# Side-chain replacements in a nanobody against a DUF6508 protein

The target is a DUF6508 domain-containing protein from Acetoanaerobium.

Target sequence: MNNKDKKQLLINLHVPNTEYKHEVFYKALQEMDDLIGDYSKYFIDMDVDKALELTATANYELCCALLTLTLREDYWSEGSFEERYKAGQIMDIVNRMIELLE

Starting nanobody, numbered sequentially along its chain: DVQLQASGGGSVQAGGSLRLSCVASQNIDSFVFMGWYRQVPGSQRERVALIYRSGATYAGSVEGRFTISRDNAKNSIYLQMNNLKPEDSAVYYCRADTLDSYWGQGTQVTVSS

Modelled complex:
């Protein structure tokens, strides 16, 4: 998938409050082929809150790892993805990715 | 094509204020975001402030001192820069995004000690 197609998918995630389900974000990242299976290598000795502090200065690959991390966190901490979305933390990652895709 | 015209730069003493303006050639409602970047010669452009429909984000180094705003009727965004420091000296560029990224020509800000 080229960068313009990825950018369009990320922009489409800005649909307010009706489409913030975990599955929507997971499928978008999967379609872009940007799921980072070994994401944990980026966050050694960090909890999720500490890792999310990296968002503002992250490059594109690190953003993909951050988003993957938050999607996987929900599997062992049910409801965490929705809580982070409501806190603006998920869309902060998405907005950084859009910024990096010129 | 979208055209962006940045203005409002200049020279100021440390502690002073400046207000940058960027006017777009079309309605700014259509942009995903607009914002300001800055560049010192020999460095990469860095984000200063972005404004989305949902709110604004700021670089840590300017948070609390700079405020981005928009005026849809004038197709413009603004950057109010207060308590300016010498490290704020740079060329400031306006950016606006749809699927494509559009950039203004830049306006120089120089902050003297």
């Amino acid at each position: 998938m080229n960068n313009k197609d990825k950018k369009q998918l990320l922009i489409n995630l800005h649909v307010p409050n009706t489409e913030y389900k975990h599955e929507v974000f997971y499928k978008a990242l999967q379609e872009m082929d940007d799921l980072i299976g070994d994401y944990s290598k980026y966050f050694i000795d960090m909890d999720v809150d500490k890792a999310l502090e990296l968002t503002a200065t992250a490059n594109y690959e690190l953003c993909c790892a951050l988003l993957t991390l938050t999607l996987r966190e929900d599997y062992w901490s049910e409801g965490s993805f929705e809580e982070r979305y409501k806190a603006g933390q998920i869309m902060d990652i998405v907005n950084r990715m859009i910024e990096l895709l010129e | 094509d979208v055209q962006l015209q940045a203005s409002g730069g200049g020279s100021v003493q440390a502690g002073g204020s400046l207000r940058l303006s960027c006017v777009a050639s079309q309605n700014i409602d259509s942009f995903v975001f607009m914002g300001w970047y800055r560049q010192v010669p020999g460095s990469q452009r860095e984000r200063v402030a972005l404004i989305y429909r949902s709110g604004a984000t700021y670089a840590g180094s300017v948070e609390g001192r700079f405020t981005i705003s928009r005026d849809n009727a004038k197709n413009s965004i603004y950057l109010q820069m207060n308590n300016l420091k010498p490290e704020d000296s740079a060329v400031y560029y306006c950016r606006a995004d749809t699927l494509d990224s559009y950039w203004g020509q830049g306006t120089q800000v120089t902050v003297s000690s």

Every verdict on binding comes from a prediction, with structures and outcomes alike computed rather than measured.

## Variant 1

True or false: changing the nanobody's threonine 98 to glycine, in CDR3, alters predicted binding very little?

False; predicted binding deteriorates sharply. Thr98 only grazes the target's Lys7, yet with glycine the nanobody cannot be placed reliably on the target. So faint a contact does not explain the loss, though extra flexibility may be costly in this version of the loop. The starting design remains the current lead.

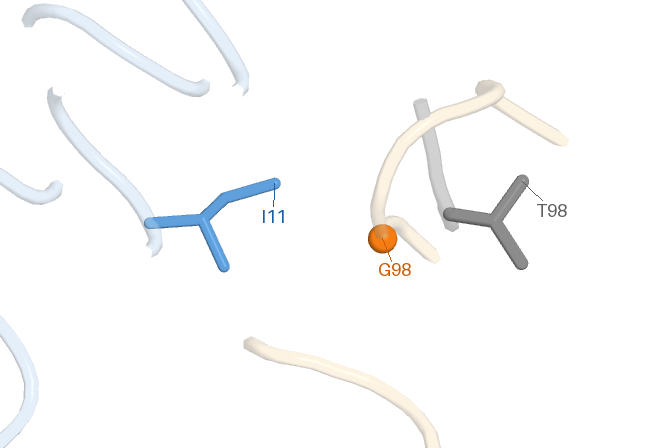
Threonine 98 to glycine near the target's Ile11, with the old side chain gray, the new residue orange and target residues blue. These views use one predicted model apiece and draw its polar contacts as dashes; the description keeps to bonds found in a majority of the models.

## Variant 2

Changing leucine 50 to histidine, in CDR2, would impair recognition of the target. Is that true?

Yes, predicted recognition is badly impaired. Leu50 rests against the target's Glu99, while the histidine variant has no dependable docking arrangement. A rigid, polar ring may fit poorly in the space leucine fills. Leucine stays.

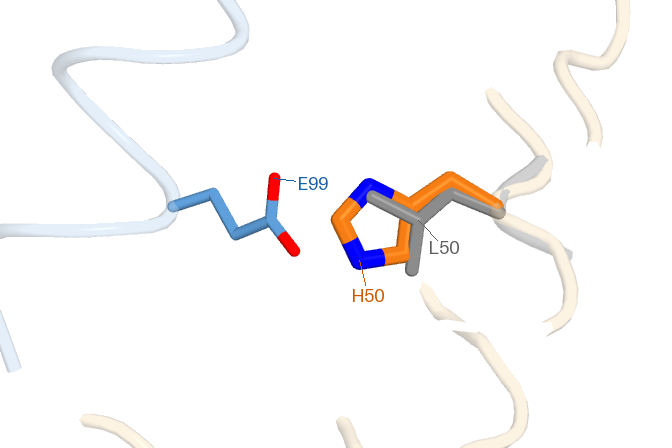
Leucine 50 to histidine beside the target's Glu99, with the variant laid onto the earlier design's pose.

## Variant 3

Does changing aspartate 29 to serine and phenylalanine 33 to leucine, both in CDR1, improve complementarity with the target?

Yes, predicted binding improves. Position 29 makes no lasting contact before or after. At position 33, phenylalanine lies against the target's Ile98, whereas leucine meets the neighbouring Glu99. The smaller hydrophobic side chain may settle more easily against this helix, but its effect cannot be separated from removing the charge at 29. Both replacements enter the current lead.

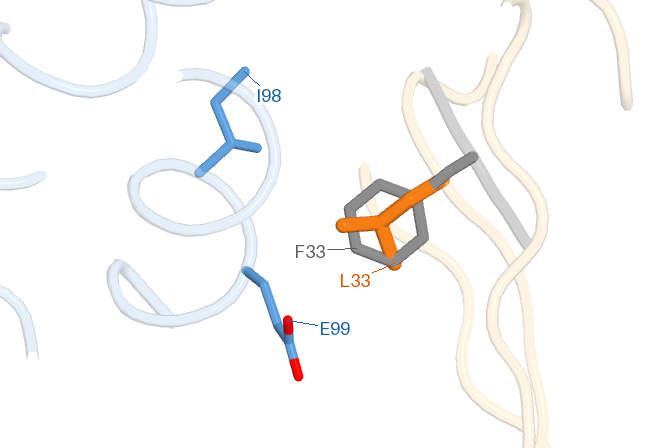
Phenylalanine 33 to leucine, with the target's Ile98 and Glu99.

## Variant 4

Is it helpful, harmful or neutral to change serine 54 to glycine in CDR2, along with aspartate 97 to methionine and threonine 98 to glycine in CDR3?

Helpful, according to the prediction. Position 54 loses a faint contact with the target's Asn95. Position 97 gives up packing and a salt bridge with the target's Lys7, and methionine instead lies against the target's Glu99. Lys7 now hydrogen bonds to the backbone of the nanobody's Gly98.

Elsewhere on the nanobody, Val32 gains contact with the target's His14, and Leu33 with its Asn95 and Ile98. Arg47 loses a hydrogen bond to the target's Ala56 backbone, Leu50 eases away from Glu99, and Arg95 is no longer near the like charge of Lys7.

Glycine 98 is harmful alone in the starting design, so its effect seems to depend on its surroundings. No single replacement can take the credit, and all three join the current lead.

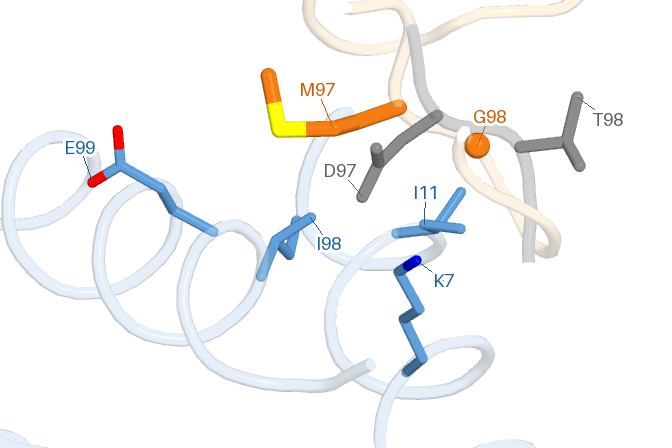
Aspartate 97 to methionine and threonine 98 to glycine, with the target's Lys7, Ile11, Ile98 and Glu99.

## Variant 5

True or false: changing leucine 33 to lysine in CDR1 and serine 101 to phenylalanine in CDR3 makes little difference to the current lead?

False; modelled binding deteriorates greatly, and no convincing complex emerges. Leu33 sits against the target's Asn95 and Ile98, and Ser101 hydrogen bonds to its Lys7. Lysine brings a charge to a partly hydrophobic patch, and phenylalanine has no hydroxyl for the bond. Either could be responsible, and neither is kept.

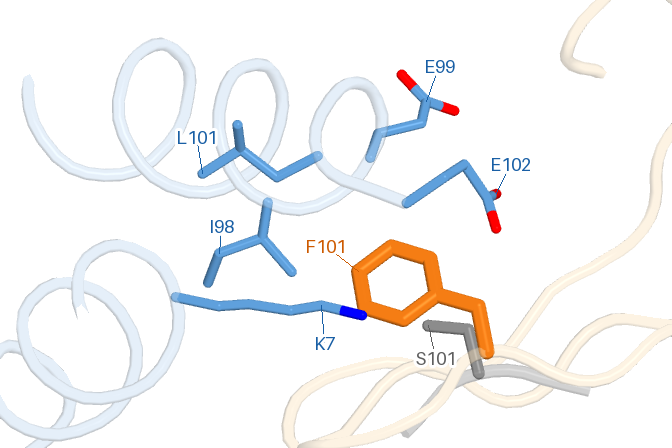
Serine 101 to phenylalanine, overlaid on the earlier design's pose, with the target's Lys7, Ile98, Glu99, Leu101 and Glu102.

## Variant 6

Is it true that changing tyrosine 52 to asparagine, in CDR2, would impair recognition?

It is; predicted recognition suffers severely. In the current lead, Tyr52 leans on the target's Met91, a favorable pairing of an aromatic ring with a sulfur-containing side chain. Asparagine is probably too short and polar to substitute, and the nanobody's placement becomes uncertain. Tyrosine is retained.

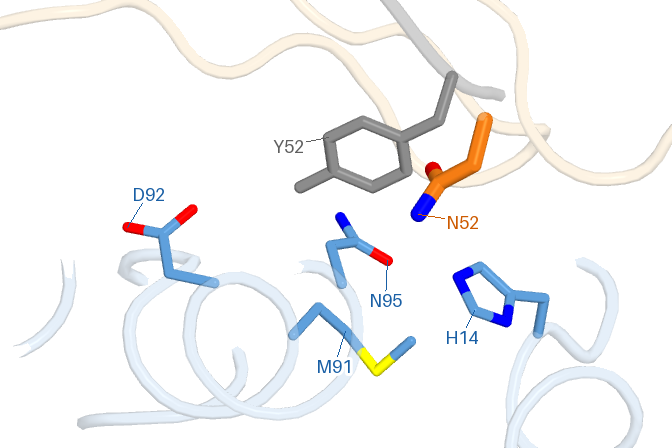
Tyrosine 52 to asparagine, with the target's His14, Met91, Asp92 and Asn95.

## Variant 7

Does changing leucine 50 to methionine, in CDR2, give a better fit to the target?

No, computed binding becomes much worse. Leu50 only brushes the target's Glu99, and methionine finds no stable contact. The larger losses are in CDR3: Arg95 loses its hydrogen bond to the Glu99 backbone, Met97 its packing against that residue, and Asp100 its salt bridge to the target's Lys4. Leucine's branched shape may help hold the binding surface in register. The current lead stands.

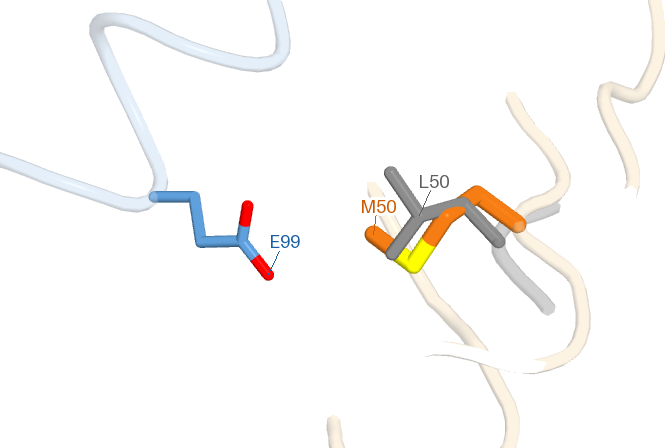
Leucine 50 to methionine beside the target's Glu99.

## Variant 8

Does it help, hurt or make no difference to change leucine 50 to tyrosine in CDR2, with methionine 97 to tryptophan and serine 101 to glycine in CDR3?

It hurts predicted binding badly, leaving no trustworthy model of the complex. Met97 packs against the target's Glu99 with Leu50 close by, so two large rings may crowd that spot. Glycine also removes the side chain available to bond with the target's Lys7. These effects cannot be separated, and all three replacements are dropped.

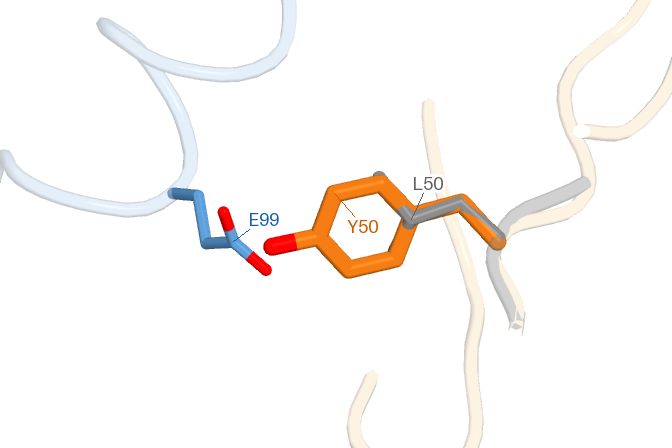
Leucine 50 to tyrosine near the target's Glu99, with the variant superimposed on the earlier design's pose.

## Variant 9

True or false: changing arginine 53 to serine, in CDR2, leaves predicted binding much like that of the current lead?

False; predicted binding improves. Arg53 lies against the target's Pro16, whereas serine just skims its His14. The contacts alone do not explain the gain, though a long, charged side chain may cost more to hold there than its packing repays. This variant becomes the current lead.

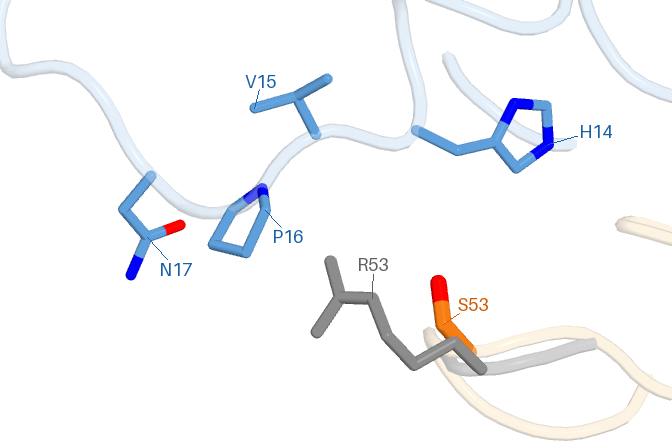
Arginine 53 to serine, with the target's His14, Val15, Pro16 and Asn17.

## Variant 10

Changing methionine 97 to alanine, in CDR3, would weaken recognition of the target. True?

True, and the predicted loss is large. Met97 extends along the target's Glu99, whose side-chain carbons offer a packing surface despite the charged tip. Alanine probably cannot reach it, and no reliable binding position is found. Methionine stays.

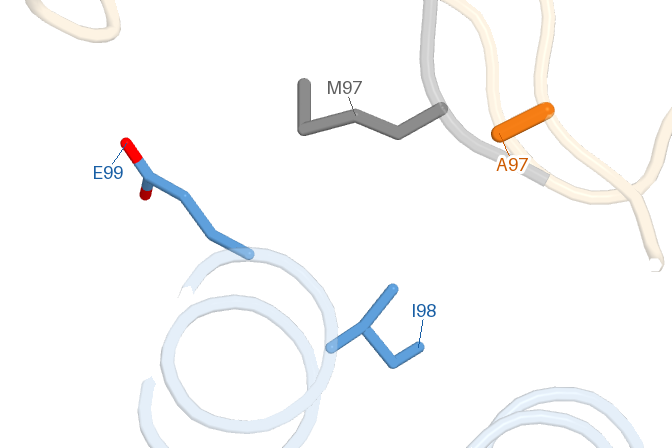
Methionine 97 to alanine, with the target's Ile98 and Glu99.

## Variant 11

Does changing arginine 95 to isoleucine, in CDR3, make the interface more complementary?

No, modelled binding worsens greatly. Arg95 hydrogen bonds to the backbone of the target's Glu99 and forms a salt bridge with its Glu102. Isoleucine's side chain can do neither, which likely explains why the docking becomes uncertain. The current lead keeps arginine.

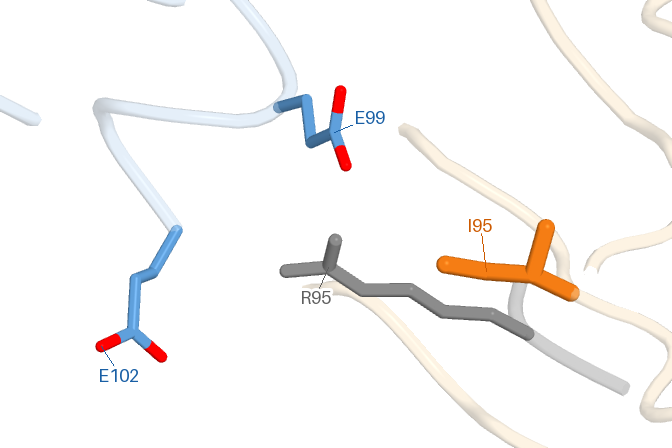
Arginine 95 to isoleucine, with the target's Glu99 and Glu102.

## Variant 12

How does changing leucine 33 to phenylalanine in CDR1 and methionine 97 to lysine in CDR3 rate: helpful, harmful or neutral?

Very harmful in the prediction, with no credible bound arrangement. Restoring phenylalanine may crowd the target's Asn95 and Ile98, where leucine now fits. Lysine could in principle pair with the target's Glu99, but it replaces methionine's nonpolar packing there and adds a charge near the nanobody's Arg95. Neither effect is isolated, and both replacements are discarded.

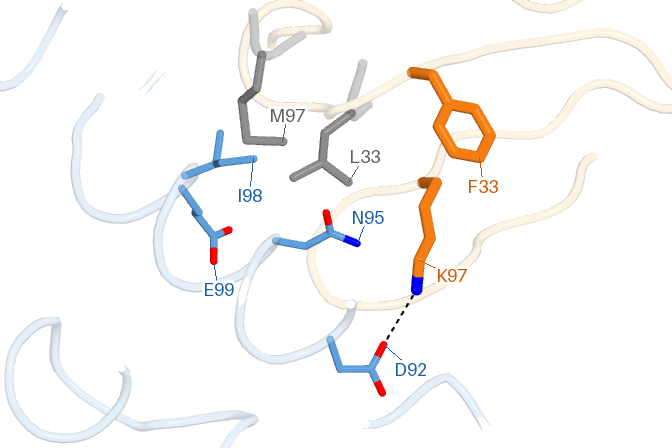
Leucine 33 to phenylalanine and methionine 97 to lysine, with the target's Asp92, Asn95, Ile98 and Glu99.

## Variant 13

True or false: changing leucine 99 to phenylalanine and serine 101 to threonine, both in CDR3, has little effect?

False; predicted binding falls steeply, and the complex is poorly defined. Leu99 nestles among the target's Lys4, Lys7, Gln8 and Ile11, and both its backbone and Ser101 hydrogen bond to Lys7. Each replacement keeps the general chemistry but adds bulk, perhaps more than this site allows. The current lead is unchanged.

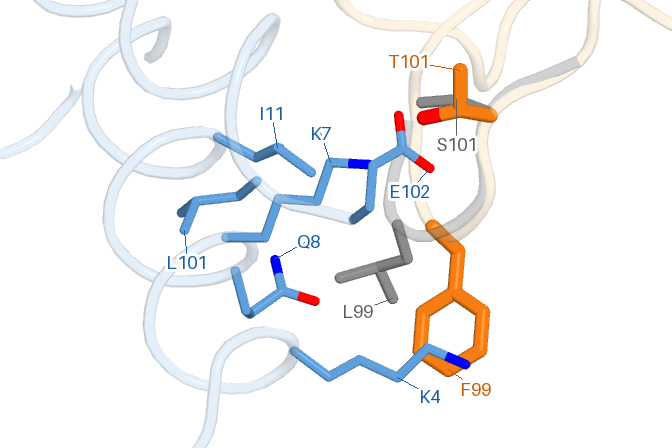
Leucine 99 to phenylalanine and serine 101 to threonine, laid onto the earlier design's pose, with the target's Lys4, Lys7, Gln8, Ile11, Leu101 and Glu102.

## Variant 14

Is it true that changing leucine 99 to valine and aspartate 100 to asparagine, both in CDR3, would impair recognition?

Yes, predicted recognition is impaired. Valine keeps the contact with the target's Lys4 and the backbone bond to its Lys7, but loses leucine's packing against Lys7, Gln8 and Ile11. Asparagine turns the salt bridge with Lys4 into a hydrogen bond. Shorter reach and lost charge may both contribute, and neither replacement is carried forward.

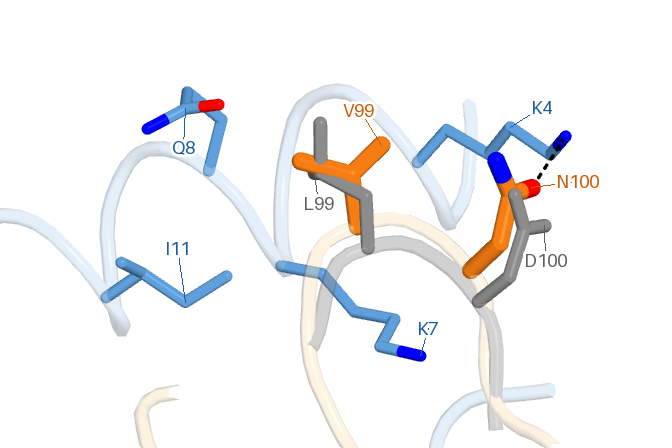
Leucine 99 to valine and aspartate 100 to asparagine, with the target's Lys4, Lys7, Gln8 and Ile11.

## Variant 15

Is complementarity improved by changing leucine 50 to lysine and tyrosine 52 to threonine in CDR2, plus aspartate 100 to glutamine in CDR3?

No, computed binding is far worse, and the nanobody has no clear placement. Threonine removes the ring that meets the target's Met91, and glutamine removes the charge that pairs with its Lys4. Any attraction between the new Lys50 and the target's Glu99 apparently fails to compensate. The individual costs are unknown, and the current lead stands.

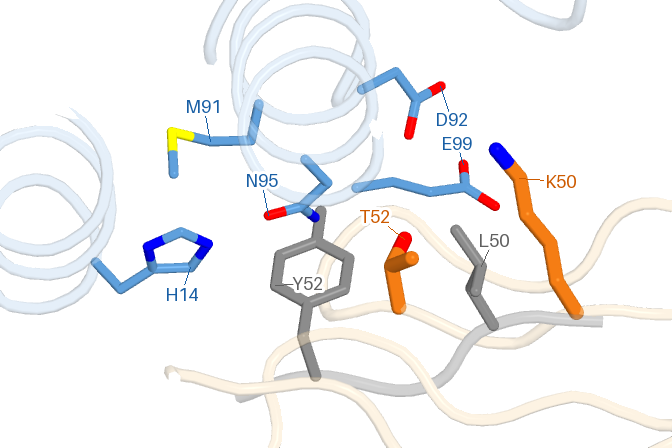
Tyrosine 52 to threonine and leucine 50 to lysine, with the target's His14, Met91, Asp92, Asn95 and Glu99.

## Variant 16

Is it helpful, harmful or neutral to change valine 32 to phenylalanine in CDR1, leucine 50 to isoleucine in CDR2 and leucine 99 to serine in CDR3?

Harmful, with a large predicted loss and no dependable complex. Val32 fits against the target's Ile11 and His14, where a ring may be too big. Isoleucine shifts the branch point beside the target's Glu99, and serine probably forfeits Leu99's packing along the target helix from Lys4 to Ile11. Any of these could matter, and none is kept.

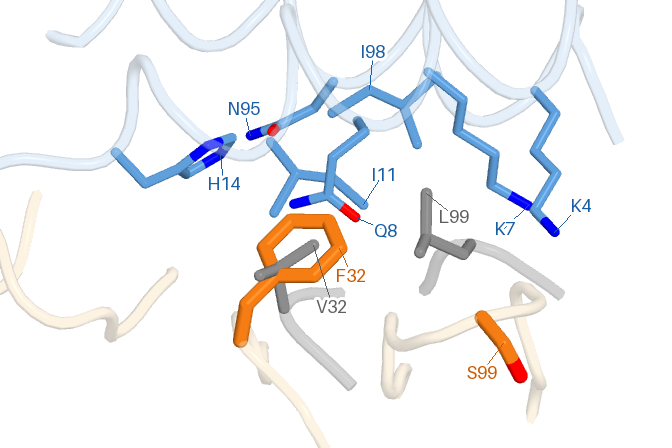
Valine 32 to phenylalanine and leucine 99 to serine, with the target's Lys4, Lys7, Gln8, Ile11, His14, Asn95 and Ile98.

## Which design comes out best?

Variant 9 does, with a confidently modelled interface and far better predicted binding than the start. It carries aspartate 29 to serine, phenylalanine 33 to leucine, arginine 53 to serine, serine 54 to glycine, aspartate 97 to methionine and threonine 98 to glycine.

Final sequence: DVQLQASGGGSVQAGGSLRLSCVASQNISSFVLMGWYRQVPGSQRERVALIYSGGATYAGSVEGRFTISRDNAKNSIYLQMNNLKPEDSAVYYCRAMGLDSYWGQGTQVTVSS

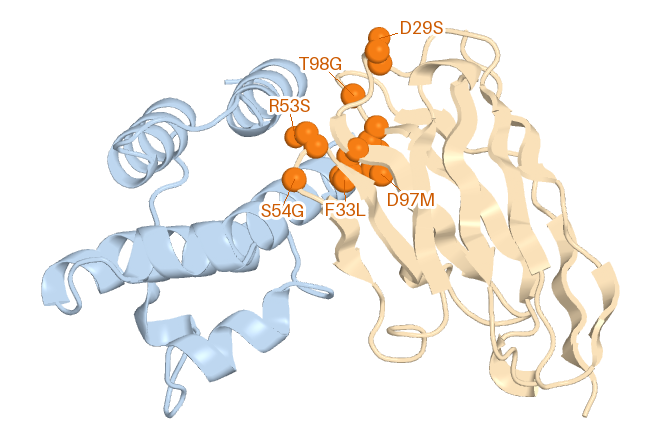
The whole final complex, with the target pale blue, the nanobody pale orange and side chains that differ from the start as orange spheres.

## What does this target want from a binder?

Along the target helix from Lys4 to His14, the predictions favor aliphatic packing from the nanobody's Val32 and Leu99, with polar partners for the lysines. An acidic side chain at 100 pairs with Lys4, while Ser101 and the backbone at 98 and 99 bond to Lys7.

From the target's Met91 to Glu102, they favor an aromatic ring at nanobody position 52, leucine at 33 and 50, a long nonpolar side chain at 97 and arginine at 95. The nanobody's Tyr37 and Arg47 also bond to the target's Glu99, and Thr57 to its Asp92, though no variant tests them. At nanobody position 53, small serine is preferred to arginine.

The predictions argue against shortening Tyr52 or Met97, making Arg95 hydrophobic, or replacing Leu50, however slight its contact looks. Less certainly, since the evidence comes from combined replacements, they also disfavor resizing Leu99, neutralizing Asp100, altering Ser101, enlarging Val32, or putting a charge or ring at 33.